Researcher: The binder covers a helical surface of the target, a SpoIIAA-like protein from Reichenbachiella, where nonpolar side chains lie among charged ones. It is a minibinder of 86 residues.

The target sequence is: MKTLFEAEDAIFQFDEDNTTFQFGWKGTVGLASMQKIMRMASEIANAHENVHWLVDRRALEGYDAECRIWIKNDFVNKEGKEMILKIDKIAVLESESPIATIASNVLAEAIKKVNPSIESKTFDYTQPASNWLAGIIVEEPVIEKKSKLRKLFGKK

The starting binder is: SLSDEEQFALFLEFLKKLGGDADLEALANGDPERLRKLREIREGYNIIEEAYRPDPGSEEDDAIYMNHLRFLFEAMRPVFLAVRAQ

How do they meet?

Modeller: Binder helices 3 and 4 lie across the target's Pro98, Ile99, Ile102 and Val106, with polar links to its Arg68 and Glu109. All structures and effects on binding here are computed from a model's assessment of the interface, not measured. Each variant is compared with the parent sequence, the best design so far.

Researcher: What happens with His68 to Trp, in binder helix 4?

Modeller: It is predicted to strengthen binding. Histidine hydrogen-bonds to target Glu109, whereas tryptophan rests against the target's Ile102, Asn105, Leu149 and Phe153. Covering that largely nonpolar patch probably outweighs the lost bond. Binder Glu43 also gains a salt bridge to target Arg68, and binder Tyr52 a hydrogen bond to target Asn105. This variant becomes the parent sequence.

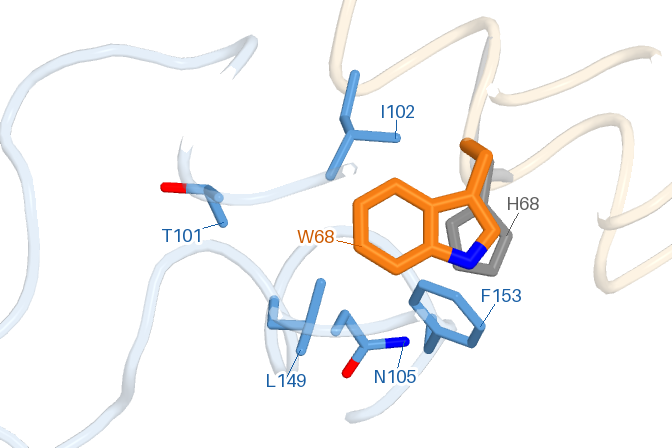
His68 to Trp, with the old side chain gray, the new one orange, and target residues including Ile102, Asn105, Leu149 and Phe153 blue. These views use one predicted model apiece and draw its polar contacts as dashes; only those that persist from model to model count as bonds in the text.

Researcher: And Phe71 to Gln, on the same helix?

Modeller: Predicted affinity decreases sharply. The phenylalanine ring contacts the target's Pro98, Thr101, Ile102, Lys148 and Leu152, while glutamine only grazes Ile102 and Asn105. A polar amide seems a poor replacement for a broad hydrophobic face.

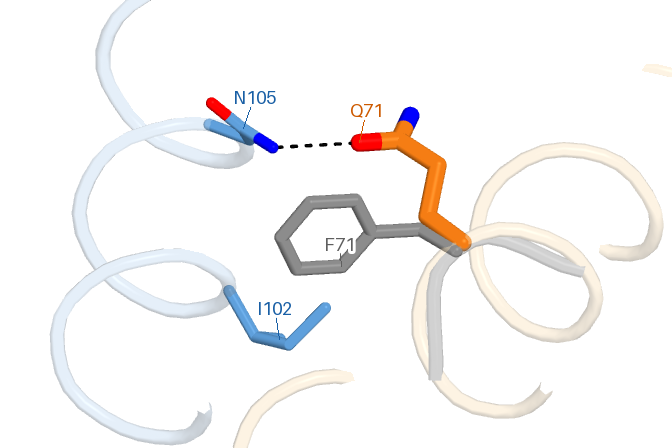
Phe71 to Gln, beside target Ile102 and Asn105.

Researcher: How does Ala51 to Leu fare, in helix 3?

Modeller: It is expected to hurt badly. Leucine keeps alanine's contact with target Val106, reaches target Arg68 and makes a backbone hydrogen bond to target Lys72. However, neighbouring binder Tyr52 loses its bond to Asn105 and its packing against Glu109 on the target. The extra bulk may disturb the local fit.

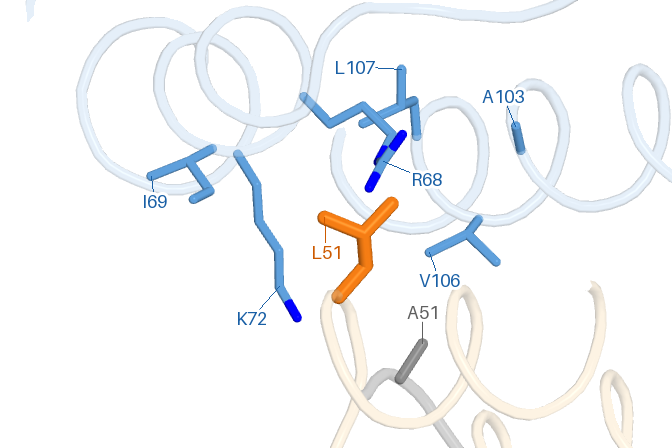
Ala51 to Leu, among target residues including Arg68, Lys72 and Val106.

Researcher: What about binder Trp68 to Gln?

Modeller: That variant is far inferior by the score. Glutamine hydrogen-bonds to target Asn105 but gives up the ring's contacts with Ile102, Leu149 and Phe153, and the hydrogen bonds of binder Tyr52 rearrange. This suggests that nonpolar coverage is worth more here than a polar bond.

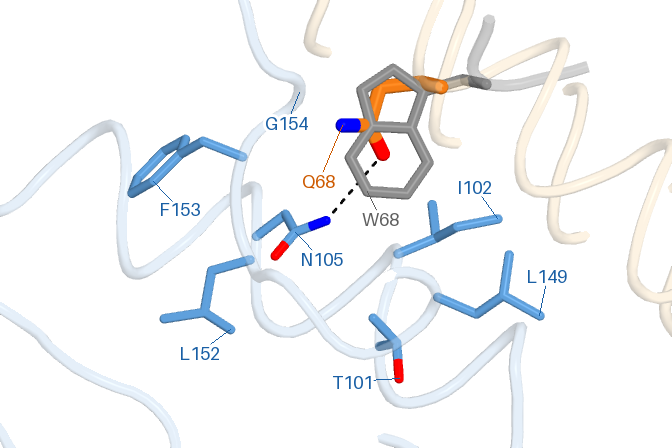
Trp68 to Gln, near target Ile102, Asn105, Leu149 and Phe153.

Researcher: Suppose the binder takes Glu40 to Val, Glu50 to Leu and Arg70 to Phe together.

Modeller: The combination is predicted to weaken binding greatly. On helix 3, Val40 preserves the contact with target Ile99, but Leu50 loses the salt bridge to target Arg68. On helix 4, Arg70 brushes target Leu152, and phenylalanine finds no lasting partner. The added hydrophobic groups gain no new contacts, though no single substitution can be blamed.

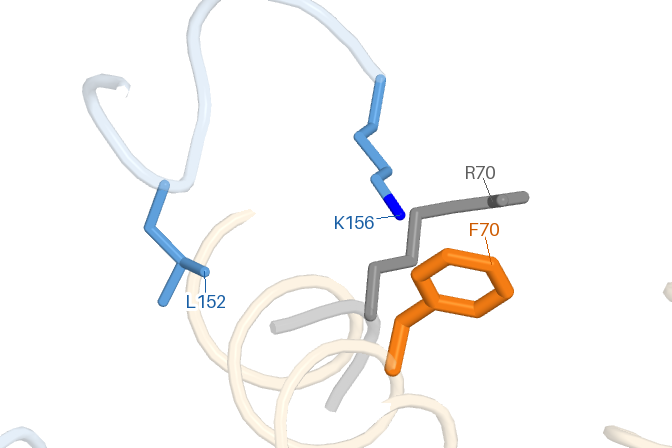
Arg70 to Phe, with target Leu152 and Lys156.

Researcher: What of Glu40 to Gly, Ile64 to Arg and Phe71 to Val?

Modeller: Together they are expected to hurt. Gly40 hardly reaches target Ile99. In helix 4, Arg64 exchanges a faint contact with target Phe153 for a place near target Lys113, where like charges may repel. Val71 retains only a light touch on target Ile102. Any of these could contribute.

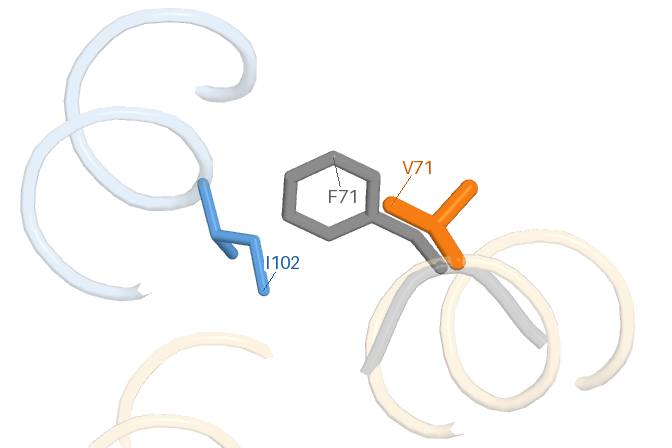
Phe71 to Val, next to target Ile102.

Researcher: What does binder Ala51 to Ile do?

Modeller: Predicted affinity decreases steeply. Alanine sits against target Val106, but with isoleucine the binder cannot be placed reliably, so there are no new contacts to interpret. As with leucine, the side chain may be too large for the space.

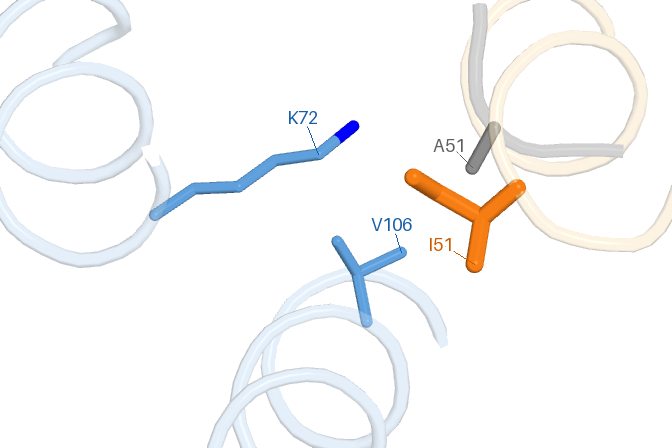
Ala51 to Ile, with target Lys72 and Val106.

Researcher: And binder Phe71 to Gly?

Modeller: Binding is predicted to weaken severely. Without a side chain, the position loses its hold on the target's Pro98, Thr101, Ile102, Lys148 and Leu152. The binder shifts, and its Glu43 loses the salt bridge to target Arg68. The ring appears to anchor helix 4, which glycine may also make more flexible.

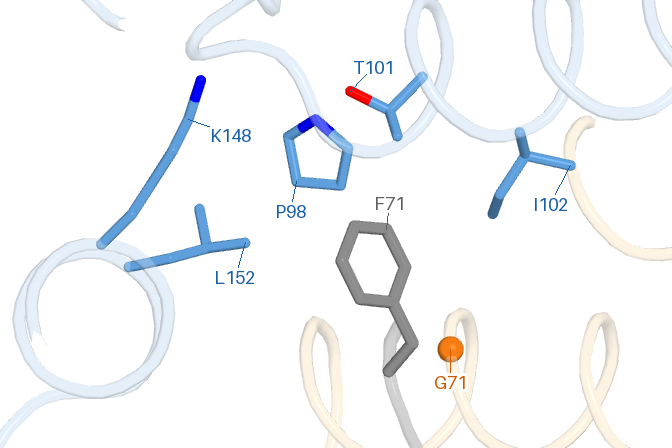
Phe71 to Gly, with target Pro98, Thr101, Ile102, Lys148 and Leu152.

Researcher: How about Gly44 to Val, in helix 3?

Modeller: By the score, it is much inferior. Glycine lies just within reach of target Ile99 and Ile102, and the valine variant has no dependable modelled arrangement. A plausible reading is that having no side chain here lets the helix approach the target closely.

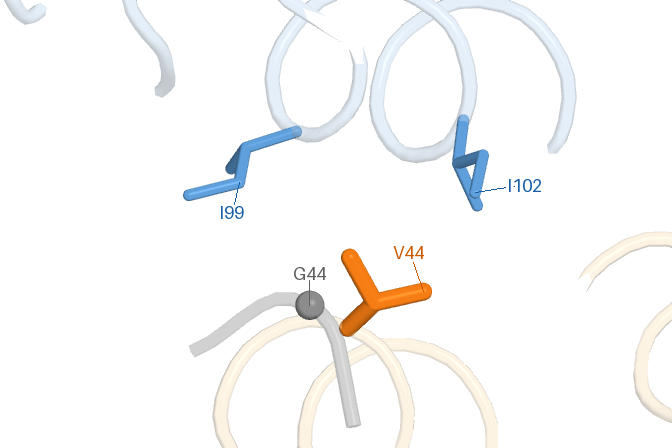
Gly44 to Val, beside target Ile99 and Ile102.

Researcher: What follows from binder Glu50 to Asp?

Modeller: Predicted affinity is essentially unchanged, and the parent sequence stays. Aspartate keeps the charge but is shorter, and the salt bridge to target Arg68 disappears. That bridge therefore seems dispensable, and its loss alone is unlikely to explain the earlier variant containing Leu50.

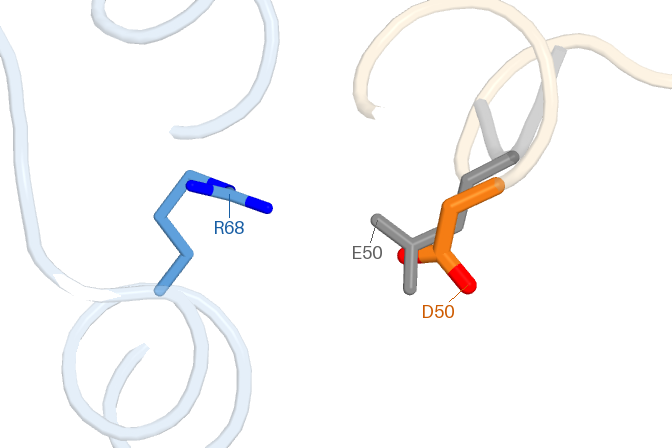
Glu50 to Asp, with target Arg68.

Researcher: What about Phe71 to Val on its own?

Modeller: It is expected to hurt. Of the ring's target partners, valine keeps only Ile102, and binder Ile47 and Ile48 lose contact with that same residue. The setback is smaller than with glutamine or glycine, perhaps because valine supplies some of the hydrophobic surface.

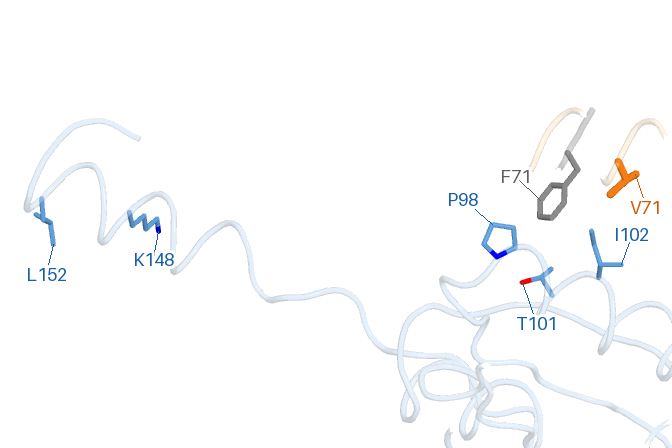
Phe71 to Val, among target Pro98, Thr101, Ile102, Lys148 and Leu152.

Researcher: And Met76 to Tyr, farther along helix 4?

Modeller: Predicted affinity increases. Methionine contacts target Ile99, while tyrosine spans both Pro98 and Ile99. Aromatic rings often sit well against proline, which may account for the gain. Tyr76 joins Trp68 in the parent sequence.

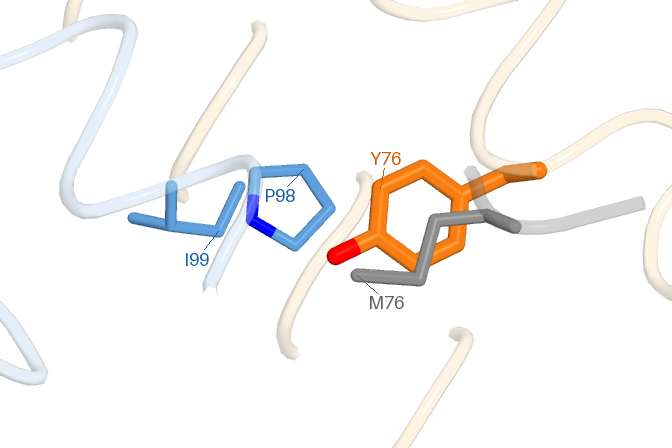
Met76 to Tyr, beside target Pro98 and Ile99.

Researcher: How does Leu72 to Phe do, on that helix?

Modeller: It is inferior by the score. Leucine only skims target Ile99 and Ile102, whereas phenylalanine settles against both, and binder Trp68 gains contact with target Thr101. These contacts do not explain the decline.

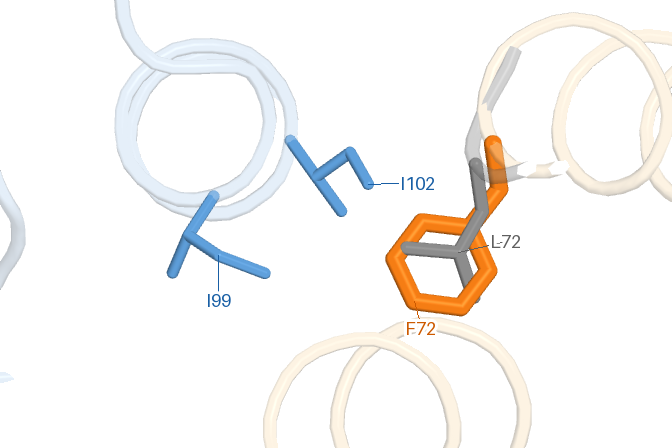
Leu72 to Phe, near target Ile99 and Ile102.

Researcher: What is the call on binder Ala51 to Met?

Modeller: This substitution is predicted to weaken binding. Methionine keeps target Val106 and adds Arg68 and Lys72, including a backbone hydrogen bond to the latter, but binder Tyr52 loses its hydrogen bond to target Glu109. Bulk again seems unwelcome, although a flexible chain may be easier to accommodate than branched leucine or isoleucine.

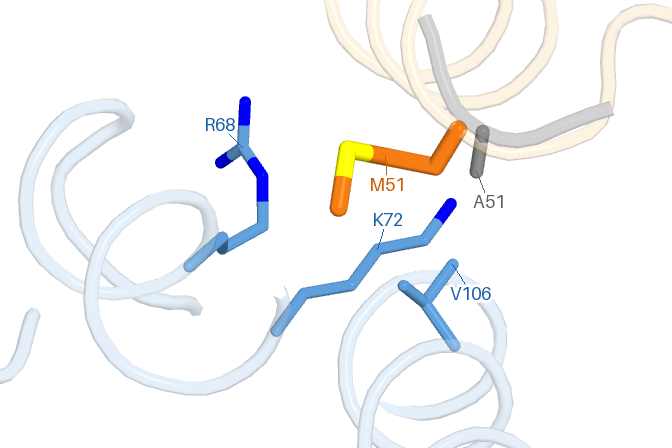
Ala51 to Met, with target Arg68, Lys72 and Val106.

Researcher: And binder Leu72 to Tyr?

Modeller: Predicted affinity decreases. In place of leucine's light contacts, tyrosine lies against target Pro98 and Ile102. Meanwhile, binder Tyr76 leaves target Ile99, and binder Glu50 loses its salt bridge. Taken with phenylalanine, this hints that an aromatic ring fits this position less well than leucine.

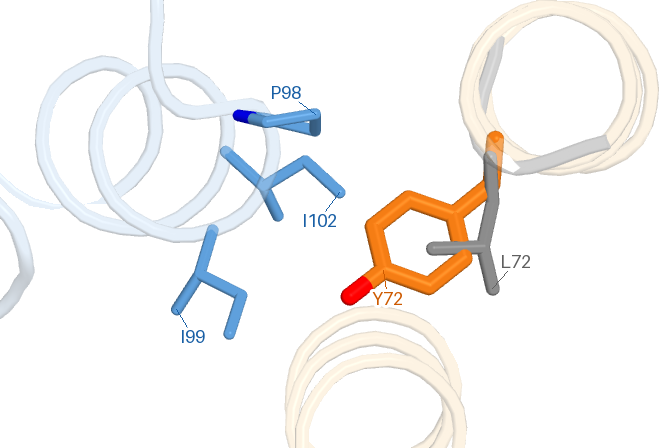
Leu72 to Tyr, beside target Pro98, Ile99 and Ile102.

Researcher: What happens with Glu40 to Gly, Ile47 to Leu and Glu50 to Gln, all in helix 3?

Modeller: The set is expected to hurt. Leu47 keeps isoleucine's target partners, Arg68, Ile102 and Ala103. Gly40 has little contact left with target Ile99, and neutral Gln50 replaces the salt bridge with a glancing approach to target Arg68. Lost packing or a less stable helix could matter, but the effects cannot be separated.

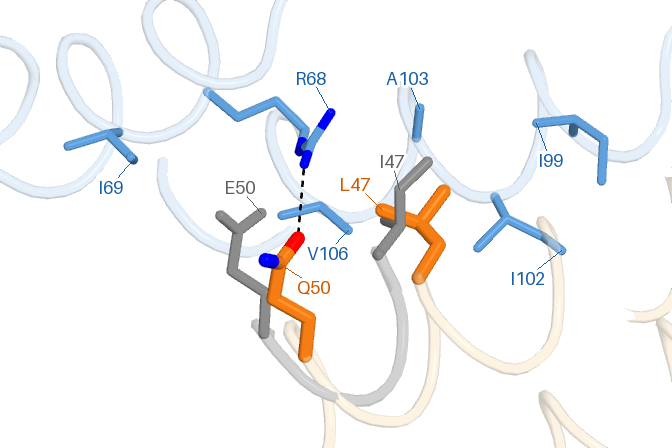
Ile47 to Leu and Glu50 to Gln, among target residues including Arg68, Ile99, Ile102 and Ala103.

Researcher: How about Glu43 to Asp, Tyr52 to Asp and Leu72 to Glu?

Modeller: That variant is far inferior by the score, and its position on the target is too uncertain to assign contacts. In the parent sequence, Glu43 meets target Arg68 and Ile99, Tyr52 meets target Val106 and Glu109, and Leu72 lies near target Ile99 and Ile102. Asp52 might repel that glutamate, and Glu72 would put charge by a nonpolar patch, but both explanations are conjecture.

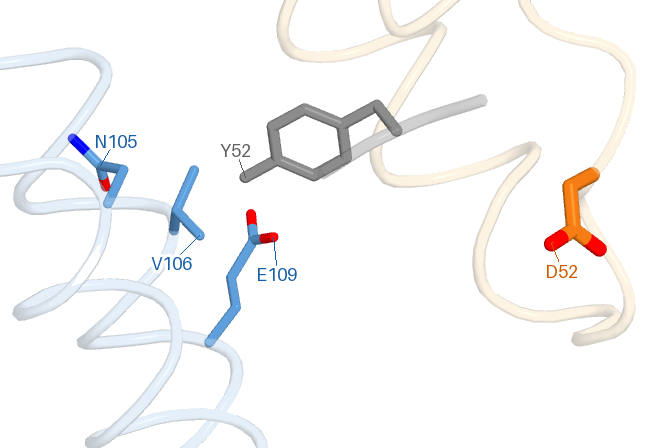
Tyr52 to Asp, overlaid on the parent's pose, with target Asn105, Val106 and Glu109.

Researcher: And Glu5 to Asp, Asp31 to Asn and Trp68 to Phe?

Modeller: Together they are predicted to strengthen binding, and all are carried forward. Binder positions 5, in helix 1, and 31, in a loop, have no persistent target partner before or after. Trp68 in this parent contacts target Ile102 and Asn105, and phenylalanine adds Val106, Glu109 and Phe153. Binder Tyr52 lets go of target Val106 and Glu109, but binder Ile64 reaches Glu109, binder Asp61 forms a salt bridge with target Lys113, and binder Ala51 gains a backbone hydrogen bond to target Lys72. The smaller ring may let helix 4 settle differently, though its contribution is not isolated.

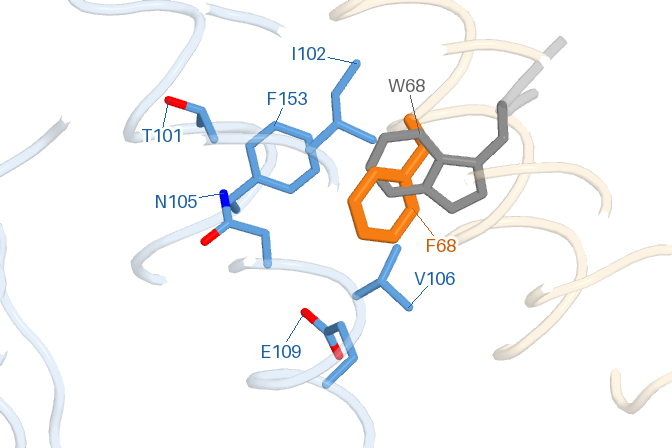
Trp68 to Phe, among target residues including Ile102, Asn105, Val106, Glu109 and Phe153.

Researcher: Which design comes out best overall?

Modeller: That last variant, which is far superior to the start by the score and has a confidently predicted interface. Relative to the start, it carries Glu5 to Asp, Asp31 to Asn, His68 to Phe and Met76 to Tyr.

Its sequence is: SLSDDEQFALFLEFLKKLGGDADLEALANGNPERLRKLREIREGYNIIEEAYRPDPGSEEDDAIYMNFLRFLFEAYRPVFLAVRAQ

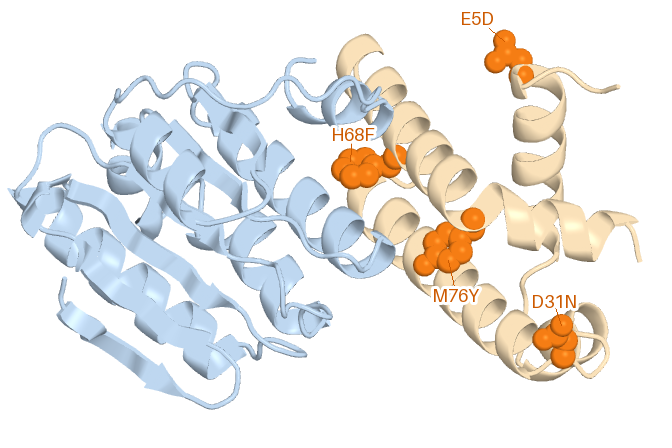
The whole final complex, with the target pale blue, the binder pale orange and side chains that differ from the start as orange spheres.

Researcher: So what does this target want from a binder?

Modeller: The predictions favor aromatic side chains along binder helix 4: Phe71 over target Pro98, Thr101 and Ile102, phenylalanine or tryptophan at 68 against target Ile102 and Asn105, and Tyr76 over target Pro98 and Ile99. Binder Ile47 and Ile48 complete the nonpolar cover of target Ile102 from helix 3. Salt bridges link binder Glu50 to target Arg68 and binder Asp61 to target Lys113, though the first appears optional and the second is never examined alone.

The predictions also favor leaving room, with glycine at binder position 44, alanine at 51 and leucine rather than an aromatic ring at 72. They argue against small or polar replacements at 71, polar side chains at 68, and extra bulk at 44, 51 or 72, even where it adds contacts.